# Side-chain preferences at a nanobody interface with an IclR family regulator

A tryptophan set in a loop between two aspartates is the most distinctive residue of this site on the target, an IclR family transcriptional regulator from Alphaproteobacteria. All structures and outcomes here are computed rather than measured, with changes in binding reflecting how a structure predictor rates each variant's interface.

Target sequence: MAEQGAQRQDPLFVNSLGKGLSVLQAFGSDWDALGLREIAQRTGLNTSAAQRFTHTLTQLGYLRKDERTRRYRLGPRMLNFAYSYLRANPLYDVAIPIVISVRDEWQETVNVSVLDDTDAVVAIRMPSQRRINSNTAIGRRMPAYCVSTGRAVLAWLSPEERKAVLDRTNFVRLTPRTNIDRASLEACLDQVRIDGFAMVEEEADLGEMAVAAPIFDGERKPIAALGITTSTAYWSMEDAREKLAPIVMQAATAISRSLQGWHAF

Starting nanobody: EVQLVESGGGLVQAGGSLRLSCAASGFIFSLNNMYWYRQAPGKQRVVVASIRSSGIAAYSNSVKGRFTISRDNAKNTVYLQMNSLKPEDTAVYYCARPGNEYGKFVLHWGQGTQVTVSS

The predicted pose of the binder on its target:
Amino acid sequence: MAEQGAQRQDPLFVNSLGKGLSVLQAFGSDWDALGLREIAQRTGLNTSAAQRFTHTLTQLGYLRKDERTRRYRLGPRMLNFAYSYLRANPLYDVAIPIVISVRDEWQETVNVSVLDDTDAVVAIRMPSQRRINSNTAIGRRMPAYCVSTGRAVLAWLSPEERKAVLDRTNFVRLTPRTNIDRASLEACLDQVRIDGFAMVEEEADLGEMAVAAPIFDGERKPIAALGITTSTAYWSMEDAREKLAPIVMQAATAISRSLQGWHAF
Amino acid sequence: EVQLVESGGGLVQAGGSLRLSCAASGFIFSLNNMYWYRQAPGKQRVVVASIRSSGIAAYSNSVKGRFTISRDNAKNTVYLQMNSLKPEDTAVYYCARPGNEYGKFVLHWGQGTQVTVSS
Repeated sequence: MAEQGAQRQDPLFVNSLGKGLSVLQAFGSDWDALGLREIAQRTGLNTSAAQRFTHTLTQLGYLRKDERTRRYRLGPRMLNFAYSYLRANPLYDVAIPIVISVRDEWQETVNVSVLDDTDAVVAIRMPSQRRINSNTAIGRRMPAYCVSTGRAVLAWLSPEERKAVLDRTNFVRLTPRTNIDRASLEACLDQVRIDGFAMVEEEADLGEMAVAAPIFDGERKPIAALGITTSTAYWSMEDAREKLAPIVMQAATAISRSLQGWHAF
Repeated sequence: EVQLVESGGGLVQAGGSLRLSCAASGFIFSLNNMYWYRQAPGKQRVVVASIRSSGIAAYSNSVKGRFTISRDNAKNTVYLQMNSLKPEDTAVYYCARPGNEYGKFVLHWGQGTQVTVSS
């Protein structure tokens, strides 16, 4: 974030491309439409630049403009990138039937998440039929250190990779229980490697608990995690450890076995 | 633009009640979980209540049984009913909504509303 805006000493870096992509990113947290002033404010671009980049992205089909209100939304052409990403990655095809099976048997929300920078990003979400969650869209991000799927991936990164992620992490207290102490978190990650799964209780949200296990590619790289997200109203931590942890471990292992012979970049 | 505007704060005697409101705009309110945080003088901002898009509420131990969070999706408004107020409830109360900006998790905050509970 700050490092991208502070320096451009790389002669290969094309600043105008970065600015154009920043316009698309201005829509990332909102489903509502944005006008040019809001786009300029969110991107830090002057009005002229924001207009030019927004116009170009509209002509390329990545934005749509409502001529009545003069506001913009992301267009469906953005899905071409998601489609290509998912088609190049066998994780999606392998994981879906397993995720459905676990959700159907246990009637709990099942997620598969990947690590992007310092966040866990939902790649698959199969919500519980009993409990409809508010944020069901693929692409939802949470800080990796405070969610079970993020911890499951972090625990199996190489020491160099884990250090790099944690060095870039801005530790924010989301609840009174959120672990924001780096040394304590590192000890928790070491325990995850011993246990084979990660559990969190109310670190990301009040009343929320979750358990997750890592998914590996054919070269034993941790590339994702499968987790169950549920409520402290339905499960004690002890019962979830005894009954849900083995389920996520078995499901994650089944996915990992189906990825034998494939490696992520 | 995401906007969260809190209101309903004020001065109240211990044992009294207040109802806070948060008017929300700039996002699809009915699909979002909403939160109330508070920040007492000299302390960190902490969550006291949450409500999911489904209507399911959760509370911190310090307010459980005394505070009730609710939402009105037709009015894009989240409420916090605060009963049996204590002096330690004195704080600025903030409405919050999680989001993603520039590929990163963020929390959006309102400007806050002051609640002062006199003994």

Numbering is sequential along each chain and follows no antibody scheme. In the starting complex, the target's tryptophan, W31, lies against the nanobody's I28. CDR3 reaches from target S29 and D30 across the strand containing R141 and M142, while CDR1, CDR2 and the framework meet the target loops around L174 and D205. Each candidate is a mutant of the best nanobody so far, called the parent, and is compared with it.

## The CDR1 edge and the target's D205 loop

The first candidate combines G26S and L31F in CDR1 with G99V in CDR3. The original residues only graze the target: G26 at D30 and D32, L31 at S134 and N135, and G99 at S29. Computed binding goes down, and the nanobody can no longer be placed reliably. Replacing glycines may restrict the loops, or the added bulk may not fit, but no single mutation can be blamed.

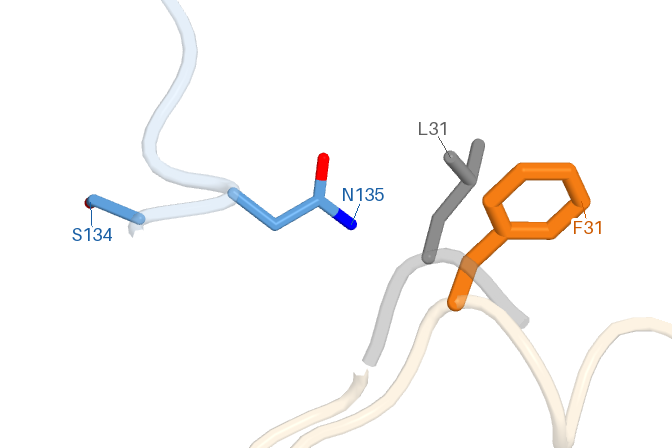
L31F is shown with the old side chain in gray, the new one in orange, and target S134 and N135 in blue. These views use one predicted model apiece and draw its polar contacts as dashes; the text follows the consensus of the predictions, so the two can differ.

A58L enlarges a CDR2 alanine that rests on target L206. The mutation is predicted to be neutral and is not kept. Leucine meets the same partner, while binder N100 gains a hydrogen bond to the backbone of target G139 and binder L107 loses contact with target L174. Either nonpolar side chain seems adequate here.

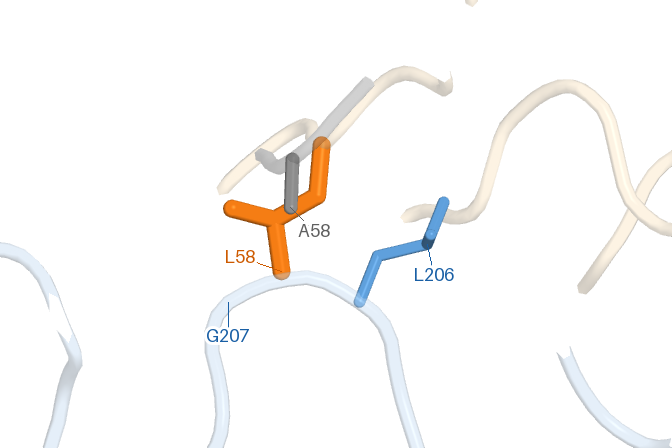
A58L is shown beside target L206 and G207.

Y35L replaces a CDR1 tyrosine that lies against target D205 and hydrogen-bonds to it. This candidate ranks lower, with no dependable binding pose. Leucine has neither the ring nor the hydroxyl, so it is probably a poor partner for the carboxylate.

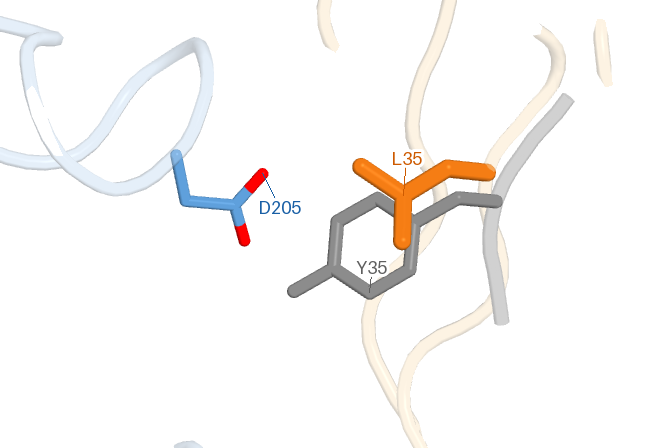
Y35L is shown with target D205.

I28N, N33Y and Y102T are introduced together. In the parent, I28 rests on target W31, N33 brushes target D205, and Y102 lies against target Q25 and R42, hydrogen-bonding to the latter's backbone. The combination is predicted to destabilize the complex, and its geometry is too uncertain to yield contacts. Losing nonpolar contact with the tryptophan is one plausible cause, though the other mutations may contribute.

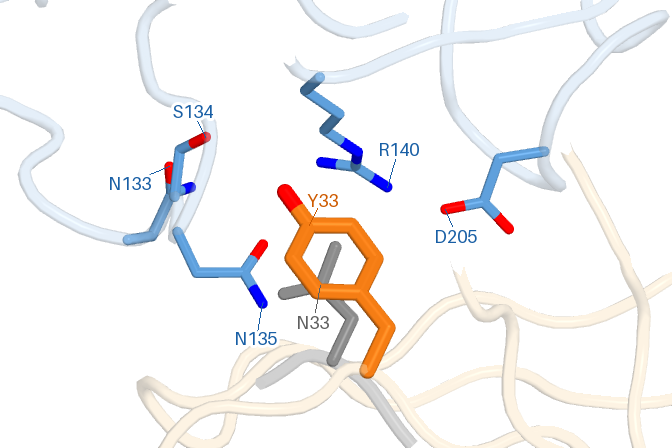
N33Y is shown among target N133, S134, N135, R140 and D205.

## CDR2 and the neighboring CDR1 asparagines

Another candidate carries N33D, R52Q and S54G. R52 forms salt bridges with target D205 and E208, whereas N33 and S54 make only glancing contact with target D205 and I132, respectively. Computed binding is essentially unchanged, and the parent stays. D33 now sits near the like charge of target D205, Q52 and G54 have no consistent partners, and binder Y37 gains packing against target L174. The salt bridges appear dispensable, although compensation among the mutations is possible.

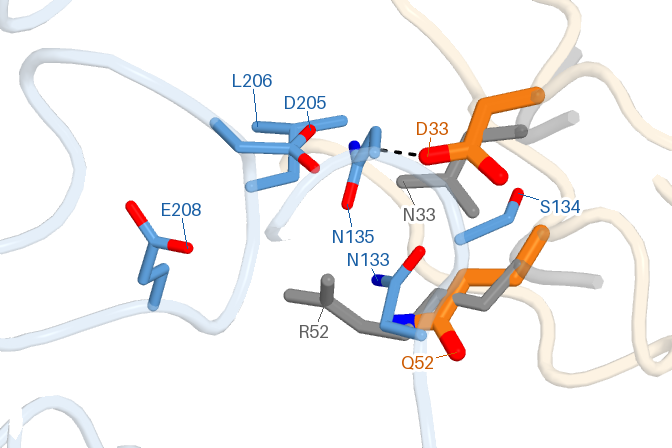
R52Q and N33D are shown with target N133 to N135, D205, L206 and E208.

N33H, S53A and G99E alter residues that skim the target: N33 at D205, S53 at N133 and S134, and G99 at S29. The set is predicted to be deleterious and gives no trustworthy pose. Glutamate could crowd target S29 or be repelled by the adjacent D30, but its effect is not isolated.

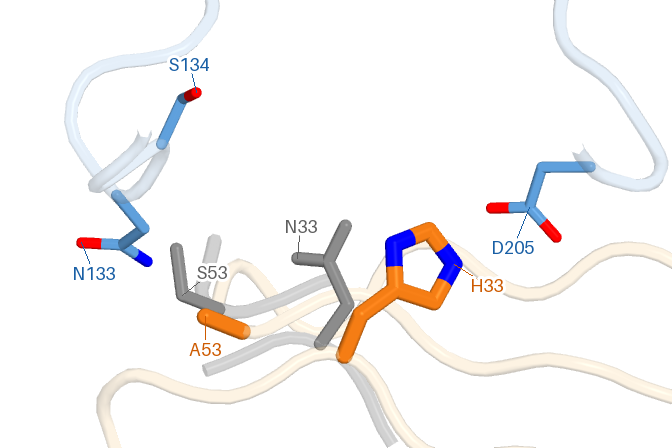
N33H and S53A are shown near target N133, S134 and D205.

S53N changes only the CDR2 serine that lightly contacts target N133 and S134. It ranks level with the parent and is not carried forward. The asparagine just reaches target N133, suggesting a peripheral position where exchanging polar groups matters little.

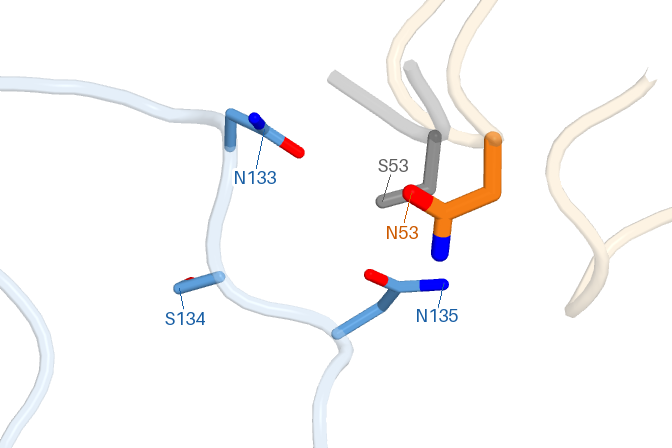
S53N is shown beside target N133, S134 and N135.

## The target's S29 and D30

N32Q lengthens a CDR1 side chain that has no persistent target contact. Computed binding goes up, and this candidate becomes the parent. Q32 hydrogen-bonds to target D30, probably because the extra methylene brings its amide within reach. The gain comes despite losses in CDR3: N100 stops packing against target R141, and F105 gives up its backbone hydrogen bond to target D119 and its contact with target P143.

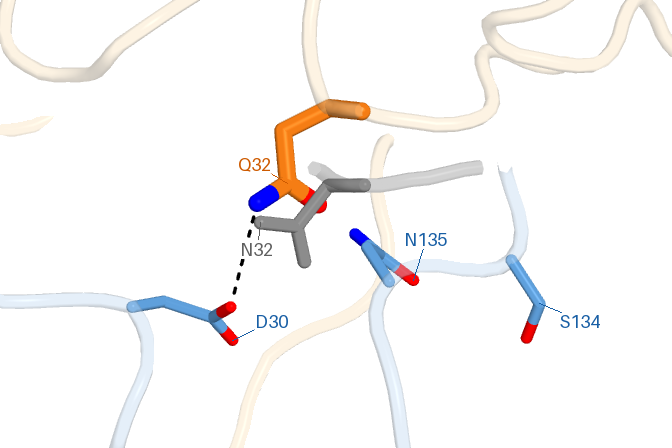
N32Q is shown with target D30, S134 and N135.

G99A adds a methyl group to a CDR3 glycine that has no regular target partner in this parent. The candidate ranks far lower, and no reliable pose emerges. Direct contacts do not explain so large a drop. The loop may need a backbone conformation or tight fit that only glycine allows, which would also agree with the lower ranks of the combinations containing G99V and G99E.

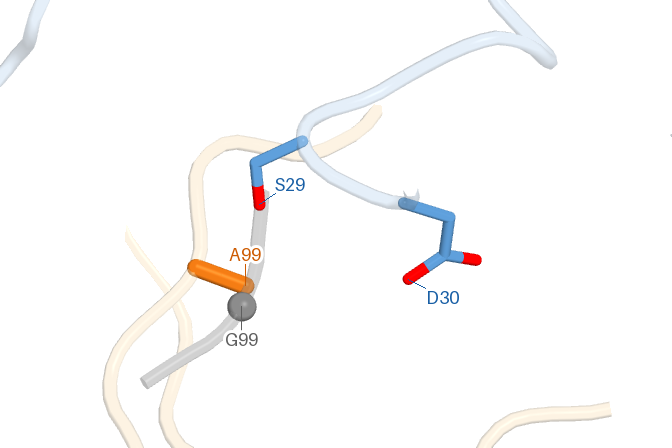
G99A is shown near target S29 and D30.

## CDR3 and its flanking contacts

P98R replaces a CDR3 proline that makes no lasting contact with the target. The mutation is predicted to stabilize the complex and joins N32Q in the parent. R98 forms a salt bridge with target D205 and a hydrogen bond to the backbone of target A204. Further hydrogen bonds link the binder's F27 backbone to target D32, binder R97 to target S29, and binder N100 to the target's G139 backbone. A long, positive hydrogen-bond donor seems well matched to the acidic loop and may also help position CDR3.

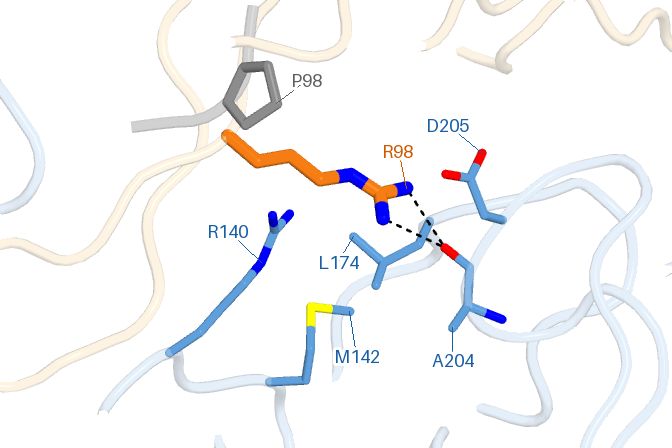
P98R is shown among target R140, M142, L174, A204 and D205.

K104A shortens a CDR3 lysine that pairs with target D117. Computed binding holds steady, and the parent is retained. Alanine loses the salt bridge and only brushes target D119 and R141. The charge pair may contribute little, as is common where water competes for both partners.

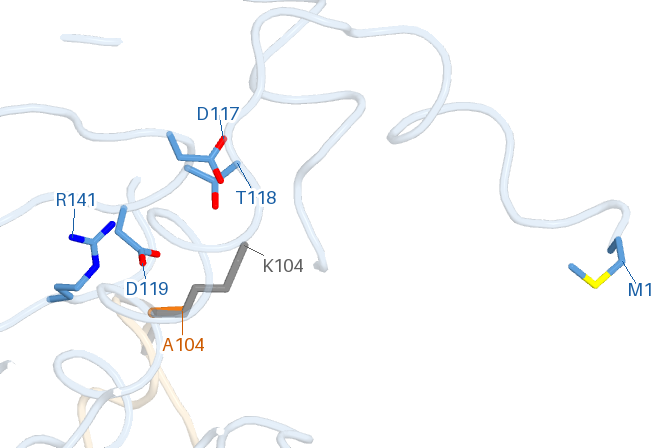
K104A is shown with target D117, T118, D119 and R141.

R98I exchanges the arginine that bonds to target D205 and the A204 backbone for a branched nonpolar residue. It is predicted to be deleterious. Isoleucine scarcely reaches target R140, and the hydrogen bonds from binder R97 to target S29 and from binder N100 to target G139 disappear. The advantage of R98 therefore probably involves its reach and polar chemistry, beyond the removal of proline.

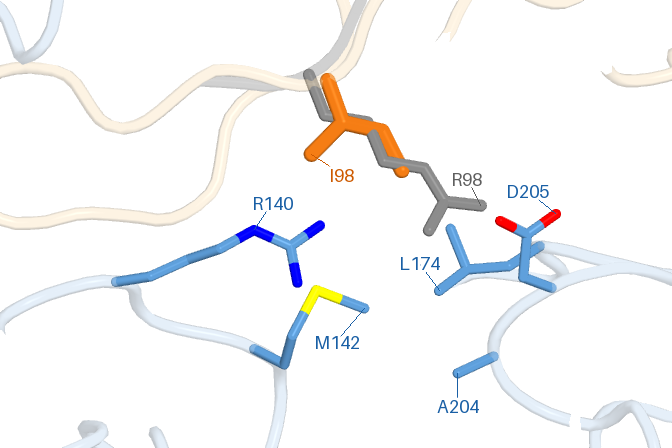
R98I is shown among target R140, M142, L174, A204 and D205.

R52A truncates the CDR2 arginine, which in this parent pairs with target E208 but also lies near the positive target R131. The candidate ranks about the same and is not kept. Alanine has no sustained target contact. Losing an attraction and a repulsion may balance out, and the result agrees with the neutral combination containing R52Q.

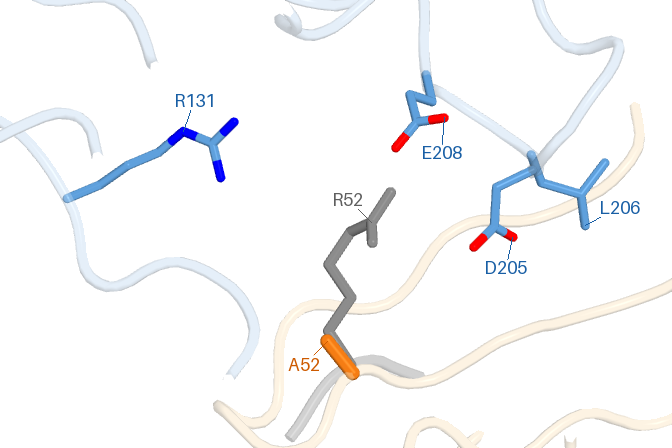
R52A is shown with target R131, D205, L206 and E208.

L31A, R98P and N100I are made together. Binder L31 grazes target W31 and N135, and R98 engages target A204 and D205. N100 hydrogen-bonds through its backbone to target S29, bonds to the backbones of target G139 and R141, and rests against R141. Computed binding goes down sharply, leaving no credible pose. Restoring proline undoes an earlier gain, and isoleucine lacks asparagine's polar amide. Both plausibly contribute, but neither can be separated from L31A.

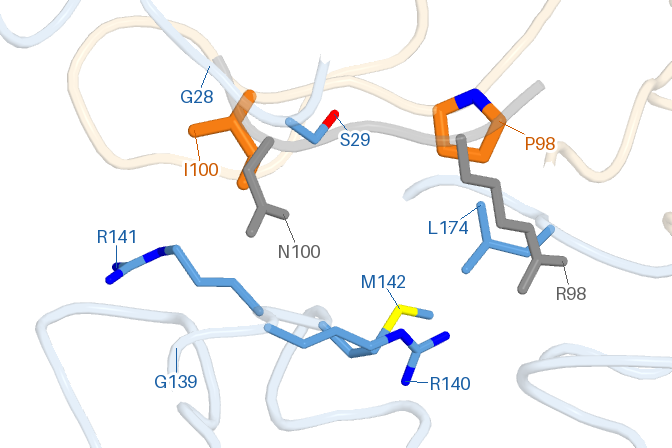
N100I and R98P are shown with target G28, S29, G139 to M142 and L174.

A58L returns in combination with Y102G and L107I. In the parent, A58 contacts target L206, L107 contacts target L174, and Y102 lies against target S22 and Q25, with a backbone-to-backbone hydrogen bond to Q25. The combination is predicted to be beneficial and becomes the parent. G102 keeps the backbone bond, L58 rests on target L206, and I107 only skims target L174. Binder R52 and R98 gain hydrogen bonds to the backbones of target L206 and L174, respectively. R98 loses its salt bridge, and the bonds from binder F27 to target D32 and binder N100 to target G139 also go. The interface may have settled into a better fit, but no mutation can be credited alone, and A58L was neutral in the starting design.

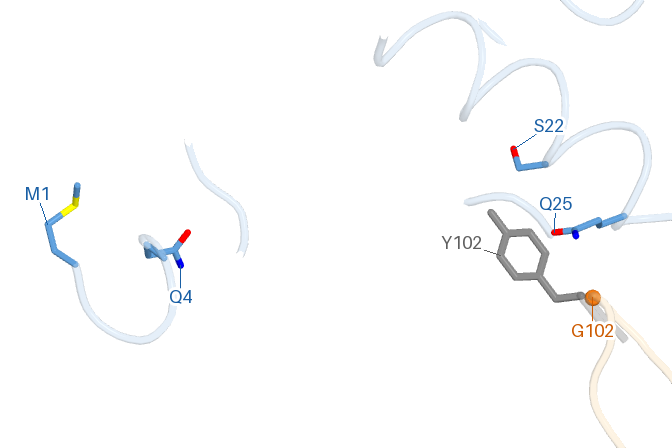
Y102G is shown with target M1, Q4, S22 and Q25.

## The interface as a whole

The best design carries N32Q, A58L, P98R, Y102G and L107I. It ranks far higher than the start, and its interface is predicted with moderate confidence.

Final nanobody: EVQLVESGGGLVQAGGSLRLSCAASGFIFSLQNMYWYRQAPGKQRVVVASIRSSGIALYSNSVKGRFTISRDNAKNTVYLQMNSLKPEDTAVYYCARRGNEGGKFVIHWGQGTQVTVSS

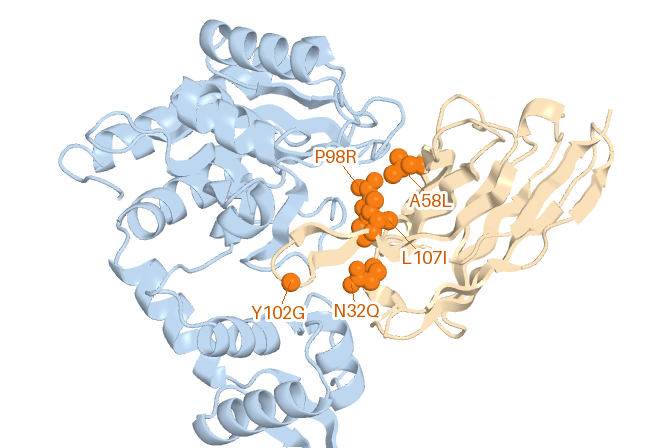
The final complex is shown with the target in pale blue, the binder in pale orange, and side chains that differ from the start as orange spheres.

The predictions favor hydrogen-bond donors facing the target's A204 and D205: tyrosine at binder position 35 and arginine at 98. They also favor glutamine over asparagine at 32, although its bond to target D30 is not among the final contacts. In CDR3, glycine is strongly preferred to alanine at 99, while R97 pairs with target D30 and N100 links target S29 to R141.

Nonpolar contacts complete the modelled interface, with binder I28 and L31 on target W31, binder V47 and L58 on target L206, and binder F105 on target M142, P143 and L174. Their individual contributions, like those of R97 and N100, remain unresolved. Binder positions 52, 53, 58 and 104 tolerate the substitutions tried, and 102 can bond through its backbone without a large side chain. The predictions argue against adding a side chain at 99, placing leucine at 35, or giving up arginine at 98 for a nonpolar residue.